# Mutating a nanobody against a MarR family regulator

A serine on one of the target's helices sat in the middle of this binding site, with leucines and an isoleucine nearby and acidic residues on either side. The target was a MarR family DNA-binding transcriptional regulator from Alphaproteobacteria, and the binder was a nanobody. Nothing was measured in a lab: all structures and outcomes were computed.

Target: MLATLFNTVPALVHDITRQVRYRFDARTRTIGVTRPQWRVLLVIARLDRPSQSEVAELLEVERITLCRMVDRLAEIGLVERRADPADRRVWRLHLTDKALPLIDRLSAIGEELESELLSVLTLEERDTLTDLLTRLRAGMASRDEDSAAADRNRAVA

Starting nanobody: EVQLVESGGGLVQPGGSLRLSCAASGRLFGINALGWFRQAPGKGRELVASINIRFGVTYYPDSVEGRFTISRDNAKRMVYLQMNSLRAEDTAVYYCAAMKRIYDPDSVAYWGQGTQVTVSS

The two are predicted to dock like this:
Amino acid sequence: MLATLFNTVPALVHDITRQVRYRFDARTRTIGVTRPQWRVLLVIARLDRPSQSEVAELLEVERITLCRMVDRLAEIGLVERRADPADRRVWRLHLTDKALPLIDRLSAIGEELESELLSVLTLEERDTLTDLLTRLRAGMASRDEDSAAADRNRAVA
Amino acid sequence: EVQLVESGGGLVQPGGSLRLSCAASGRLFGINALGWFRQAPGKGRELVASINIRFGVTYYPDSVEGRFTISRDNAKRMVYLQMNSLRAEDTAVYYCAAMKRIYDPDSVAYWGQGTQVTVSS
Repeated sequence: MLATLFNTVPALVHDITRQVRYRFDARTRTIGVTRPQWRVLLVIARLDRPSQSEVAELLEVERITLCRMVDRLAEIGLVERRADPADRRVWRLHLTDKALPLIDRLSAIGEELESELLSVLTLEERDTLTDLLTRLRAGMASRDEDSAAADRNRAVA
Repeated sequence: EVQLVESGGGLVQPGGSLRLSCAASGRLFGINALGWFRQAPGKGRELVASINIRFGVTYYPDSVEGRFTISRDNAKRMVYLQMNSLRAEDTAVYYCAAMKRIYDPDSVAYWGQGTQVTVSS
């Protein structure tokens, strides 16, 4: 693929991500849900009882698109909508027990692929890589926050 | 090899609360979940809560639903069990366990040493 033509850090990260995604998708073809569906399940698990708006923001999809995906997951019994105890106008998304075997299979596949990906690195190199990637992500988030704060301050002044 | 070390057990009055901790060390090859089991005198070990390591999905059997909360701190490699509204029947040795499947008590690969929880007036 054309993504392998460049060796800049962003290009390497992109190519690695694409190759991991391809291998993960291949191993999950028989899991009984599509990639969009299990991505929704994992985001719900990560955010712990999120609203539909929160899941839509994280997945970067329109609210109506997410609503349709949640409808399908609810129809097959993997997700439930429940009213927020503090605000009954808000619907919270809950994984059902039926989703647990799927989550276990996705987790096992993820662990297998991570082990394969990292097998060419020593344990020390793996720790260093994790640290470096974490610092890059944090640095990007800090610059976004600083820019938003500066823009708000100039608008007020 | 996985090592699991529990702490936080003790004596508590009915209606009280306790928080159990489990420190996990070693490599978790083939392990997808960490869980808490309990064993009352003369009884078998019973799963009370589990959490998926990679995704943080939780599971609770019906007997403890709403009273116990499992959580994790990945940076500290810790798993916690918050137990509220404790009853005499919650008296047991509580074990941390490394499990292959979040919902399956027969999938335990490693056990901790256990910590005693006693609920009495």

Numbering runs sequentially along each chain, without an antibody scheme. That serine, S107, initially met the nanobody's CDR1 and CDR2 loops, while CDR3 lay against the target's L100 and D104. Each round tested a mutation on the working design, the best so far.

## Round 1: R to K at position 101

For this CDR3 mutation, the model expected binding to hold. Both positively charged side chains only grazed the target's D104, and the working design kept arginine.

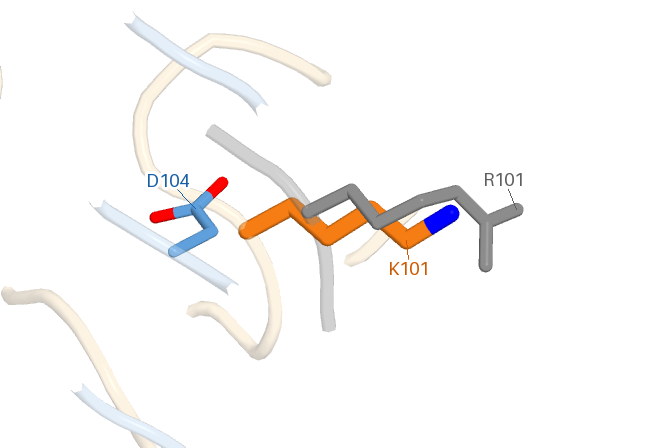
R to K at position 101 near D104, with the old side chain gray, the new one orange and target residues blue. Each close-up shows one of several predicted models, with close polar atoms joined by dashes; the description keeps to bonds found in a majority of the models.

## Round 2: V to Y at position 57

The tyrosine variant was predicted to lose strength against the working design. In CDR2, valine had rested on the target's A45 and I103. Tyrosine could not be placed reliably, perhaps because its ring was too bulky, so valine stayed.

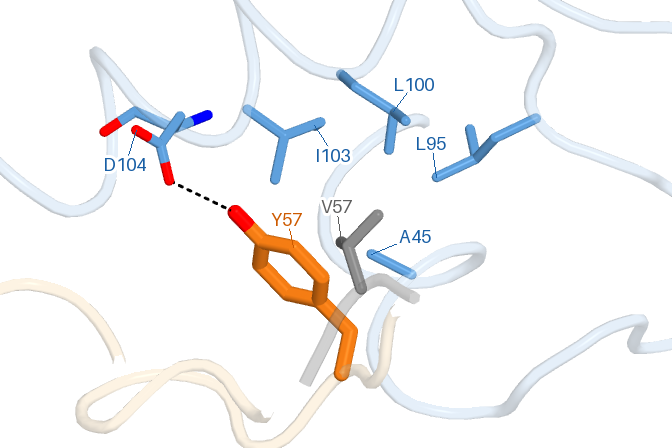
V to Y at position 57, with the target's A45, L100 and I103.

## Round 3: T to D at position 58

Carrying this CDR2 mutation, the binder roughly matched the working design in predicted strength. Threonine had no consistent contact. Aspartate formed a salt bridge with the target's R49 but approached its negatively charged D48, and the effects may have cancelled. Threonine remained.

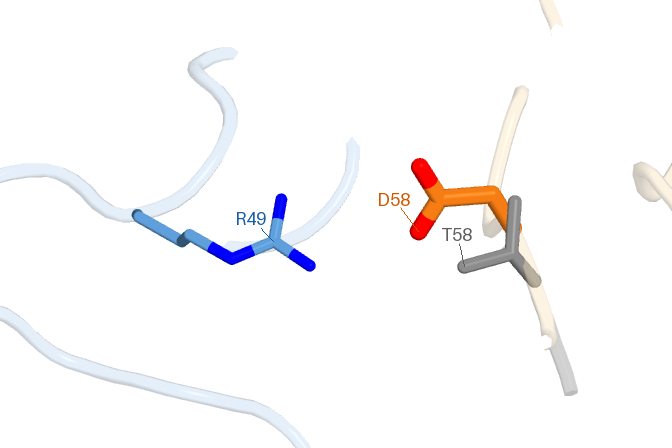
T to D at position 58, with the target's R49.

## Round 4: F to V at position 55

For valine at this CDR2 position, the model expected binding to fall. Phenylalanine had covered the target's L42, L106 and S107, whereas valine touched L42, A45 and I103. The binder's R54 also lost its contacts with S107 and G110. Valine seemed too short to replace the ring and was dropped.

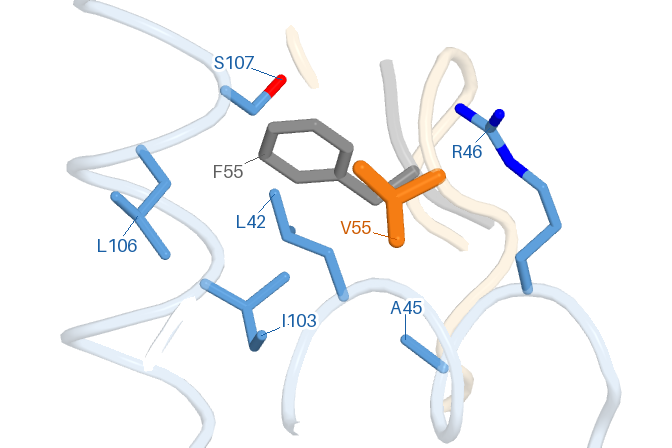
F to V at position 55, with the target's L42, I103, L106 and S107.

## Round 5: V to A at position 57

The alanine variant gained greatly in predicted strength and became the working design. Alanine gave up the target's A45 but kept I103, which the binder's N52 now touched too. A smaller side chain probably let CDR2 settle more comfortably.

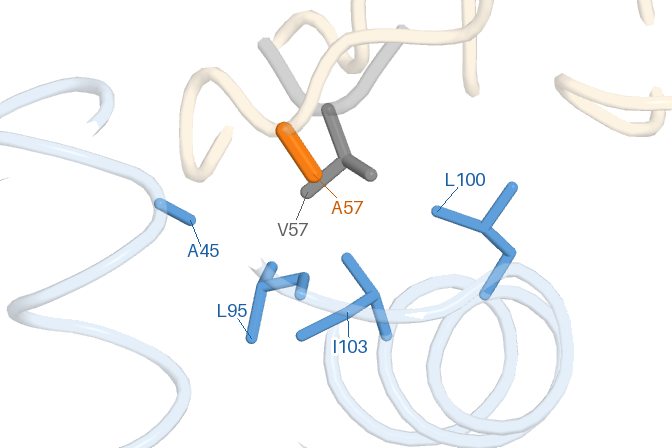
V to A at position 57, with the target's A45 and I103.

## Round 6: N to S at position 32

With serine in CDR1, the binder formed a stronger predicted interaction, and the mutation was kept. Asparagine had hydrogen-bonded to the target's S107, while serine bonded to D104. A charged carboxylate is a good partner for a hydroxyl, which may explain the gain.

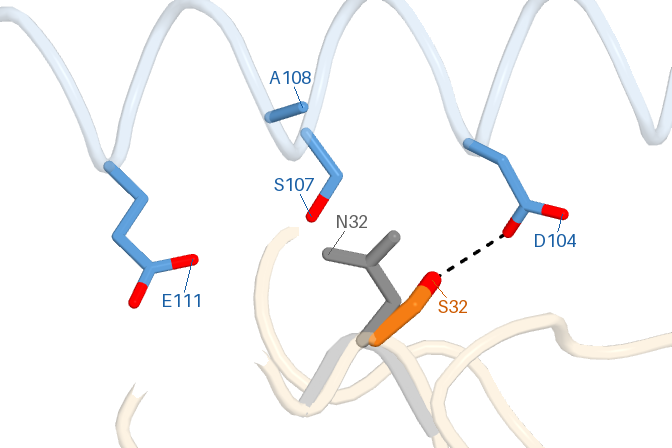
N to S at position 32, with the target's D104 and S107.

## Round 7: F to M at position 55

The model expected binding to fall sharply with methionine. It retained the target's L42, L106 and S107 and added I103, but lacked phenylalanine's backbone hydrogen bond with R46. A flexible chain may have filled this spot less well than a flat ring, and phenylalanine stayed.

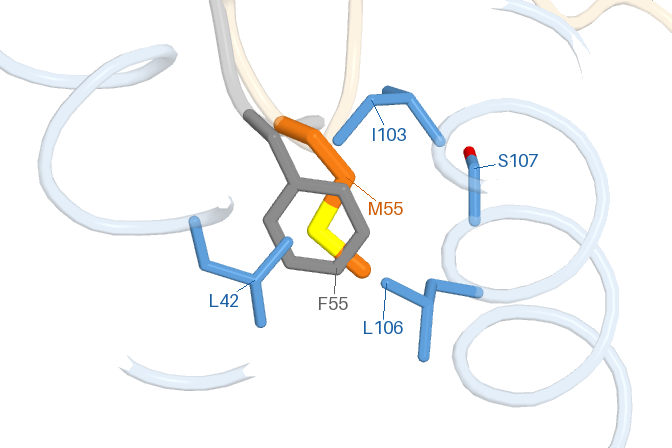
F to M at position 55, with the target's L42, I103, L106 and S107.

## Round 8: Y to S at position 103

This CDR3 variant gained predicted strength and became the working design. Tyrosine had leaned on the target's L100 and P101, yet serine merely brushed L100. The contacts did not explain the gain.

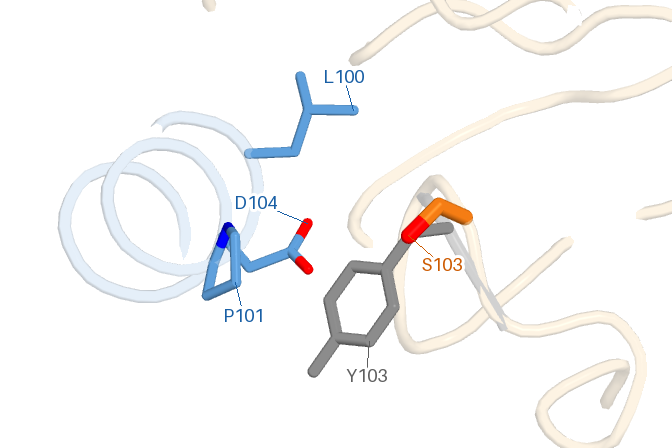
Y to S at position 103, with the target's L100, P101 and D104.

## Round 9: I to K at position 31

Carrying lysine in CDR1, the binder was predicted to bind far more weakly. Isoleucine had only skimmed the target's E111. Lysine pressed against it, but the hydrogen bonds from the binder's G30 to E111 and S32 to D104 disappeared, suggesting a disturbed loop. Isoleucine was retained.

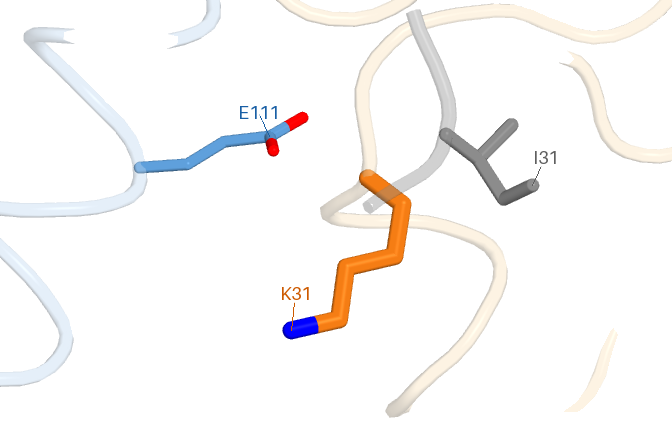
I to K at position 31, with the target's E111.

## Round 10: I to A at position 31

For alanine, the model expected binding to fall, so isoleucine stayed. Alanine made no lasting target contact, and G30 again lost its bond to the target's E111, although the binder's R54 gained a salt bridge there. Isoleucine may have helped hold CDR1 in shape.

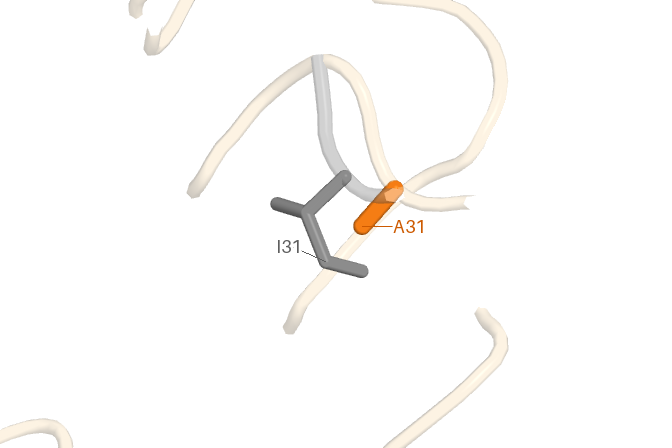
I to A at position 31, with no target residue close enough to draw.

## Round 11: F to Y at position 55

The tyrosine variant kept about the same predicted strength. It preserved the packing on the target's L42, L106 and S107 and made hydrogen bonds to the backbones of R46 and L106. An aromatic ring seemed to be what counted, and phenylalanine remained.

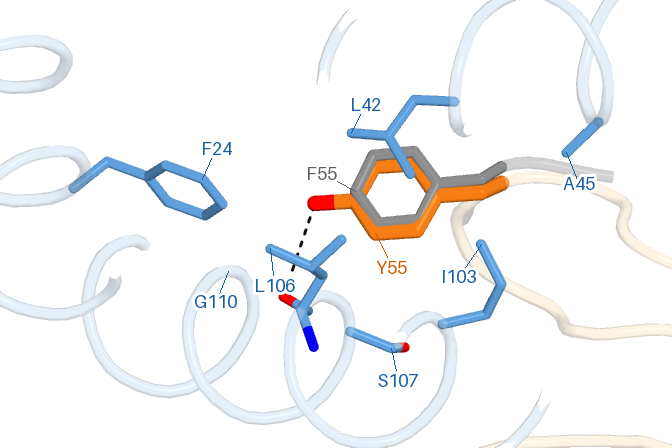
F to Y at position 55, with the target's L42, L106 and S107.

## Round 12: L to G at position 28

With glycine here, the predicted interaction was weaker, and leucine stayed. Both residues made only glancing contact with the target's E111, so the contacts offered little explanation. Glycine may have made CDR1 too flexible.

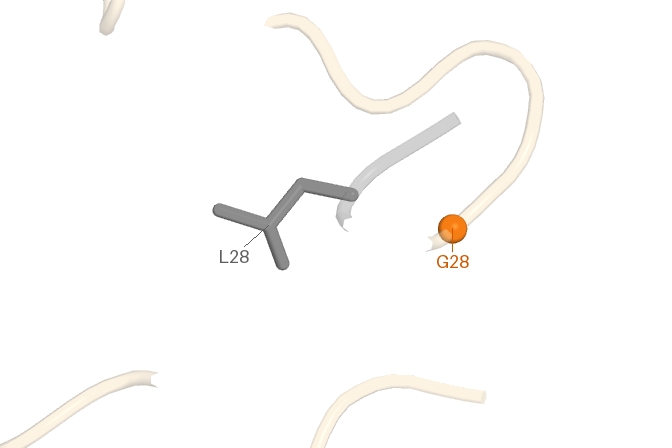
L to G at position 28, with the old binder overlaid on the new pose and no target residue close enough to draw.

## Round 13: I to W at position 102

The model expected this CDR3 mutation to cut binding steeply, and it was discarded. Tryptophan kept the contact with the target's L100 and the backbone hydrogen bond to D104, but packed against I103 instead of D104. The binder's S32 lost D104, N52 lost I103, and A57 and T58 picked up A45. The large ring apparently shifted the neighboring loops.

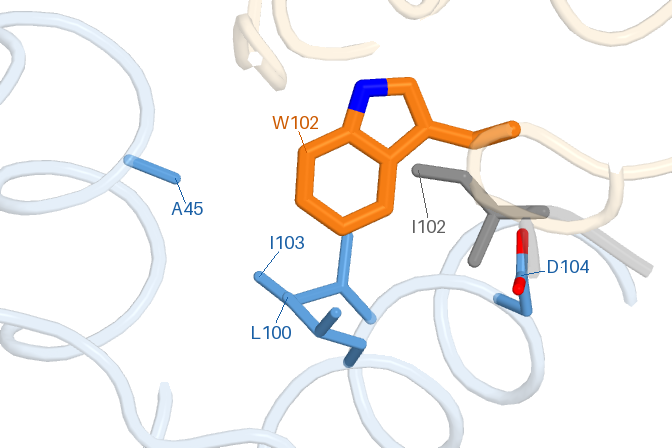
I to W at position 102, with the target's L100, I103 and D104.

## Round 14: G to K at position 30

This CDR1 variant held roughly level in predicted strength. Both residues hydrogen-bonded to the target's E111 through their backbone, which probably made the side chain unimportant. Glycine stayed.

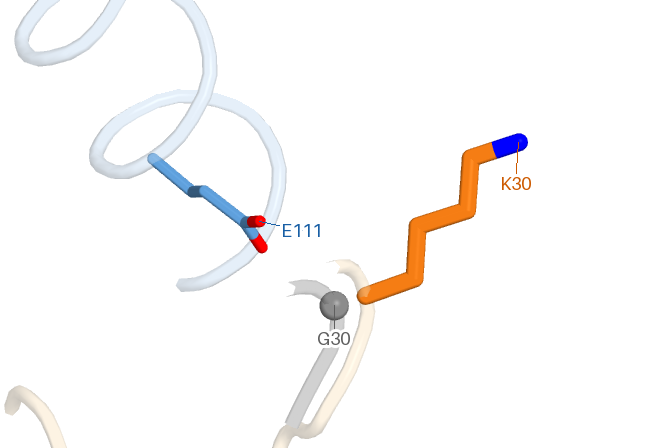
G to K at position 30, with the target's E111.

## Round 15: R to K at position 101

Carrying the round 1 mutation, now alongside A57, S32 and S103, the binder was predicted to be weaker than the working design. Lysine packed on the target's D104, which arginine had only grazed, but the binder's G30 and S32 lost their hydrogen bonds to E111 and D104. S32 had been absent in round 1, which may explain the difference. Arginine was kept.

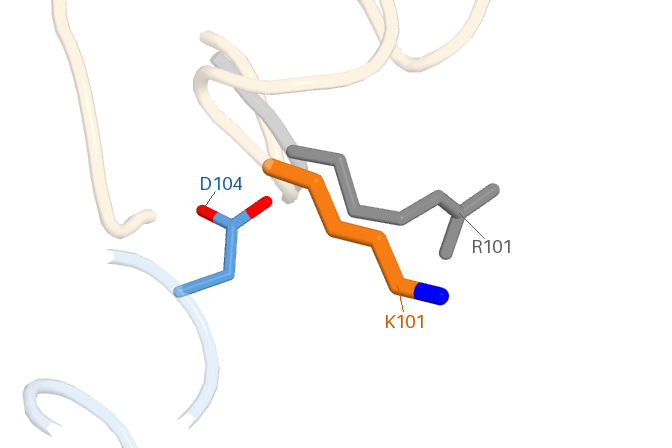
R to K at position 101, with the target's D104.

## Round 16: R to K at position 27

For this CDR1 mutation, the model expected little change in binding. Lysine kept arginine's contact with the target's L123 but not its salt bridge with D127. New contacts from the binder's R54 to S107 and E111 may have compensated. Arginine remained.

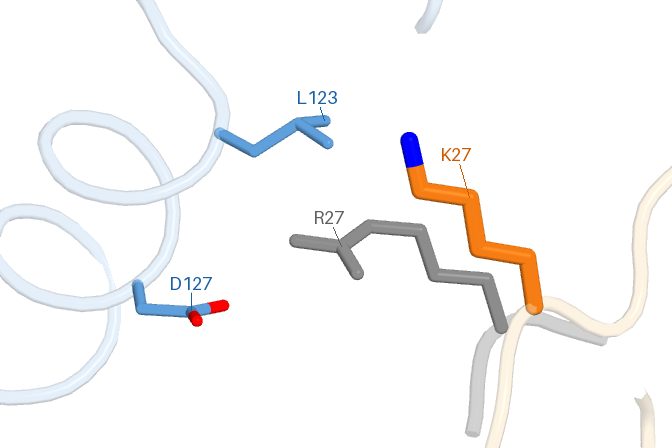
R to K at position 27, with the target's L123 and D127.

## Round 17: A to V at position 57

Restoring valine cost the interaction much of its predicted strength, so alanine stayed. Valine again touched the target's A45 as well as I103. As in round 5, the extra bulk seemed a poor fit.

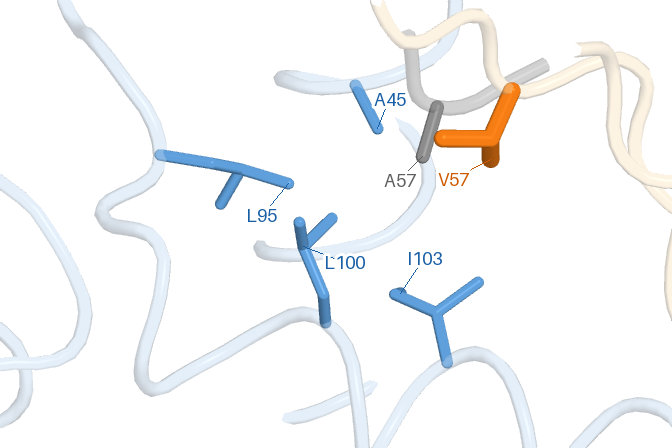
A to V at position 57, with the target's A45 and I103.

## The final design

The best design came from round 8, combining V to A at position 57, N to S at position 32 and Y to S at position 103. It had a confidently modelled interface and was predicted to bind far better than the start.

Final nanobody: EVQLVESGGGLVQPGGSLRLSCAASGRLFGISALGWFRQAPGKGRELVASINIRFGATYYPDSVEGRFTISRDNAKRMVYLQMNSLRAEDTAVYYCAAMKRISDPDSVAYWGQGTQVTVSS

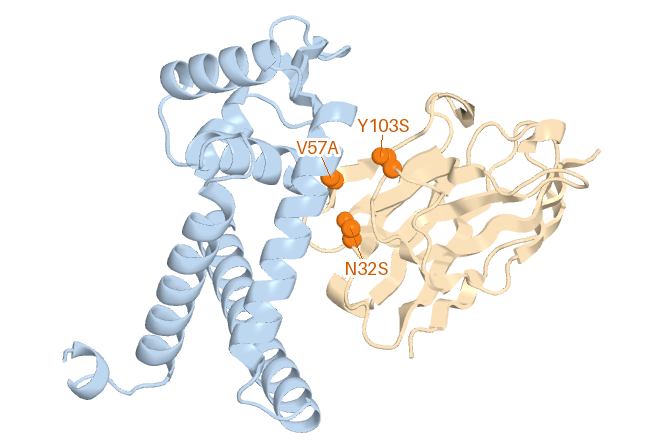
The final complex, with the target pale blue, the binder pale orange and the mutated side chains as orange spheres.

## What this target wants

In CDR2, the predictions favored an aromatic ring at position 55, against the target's L42, L106 and S107, and a small alanine at position 57, against I103. The binder's N52, R54 and Y59 were never mutated, but supplied a hydrogen bond to S107, a salt bridge with E114 and packing on D97 and L100, respectively.

Along the target's acidic residues, the predictions favored serine at binder position 32 and isoleucine at 102, both engaging D104, and a backbone bond from position 30 to E111. Serine beat tyrosine at 103, and either arginine or lysine served at 27.

The modelled results argued against bulk at binder position 57, tryptophan at 102, and valine or methionine at 55. They also favored leaving the binder's L28, I31 and R101 in place, even though these scarcely touched the target.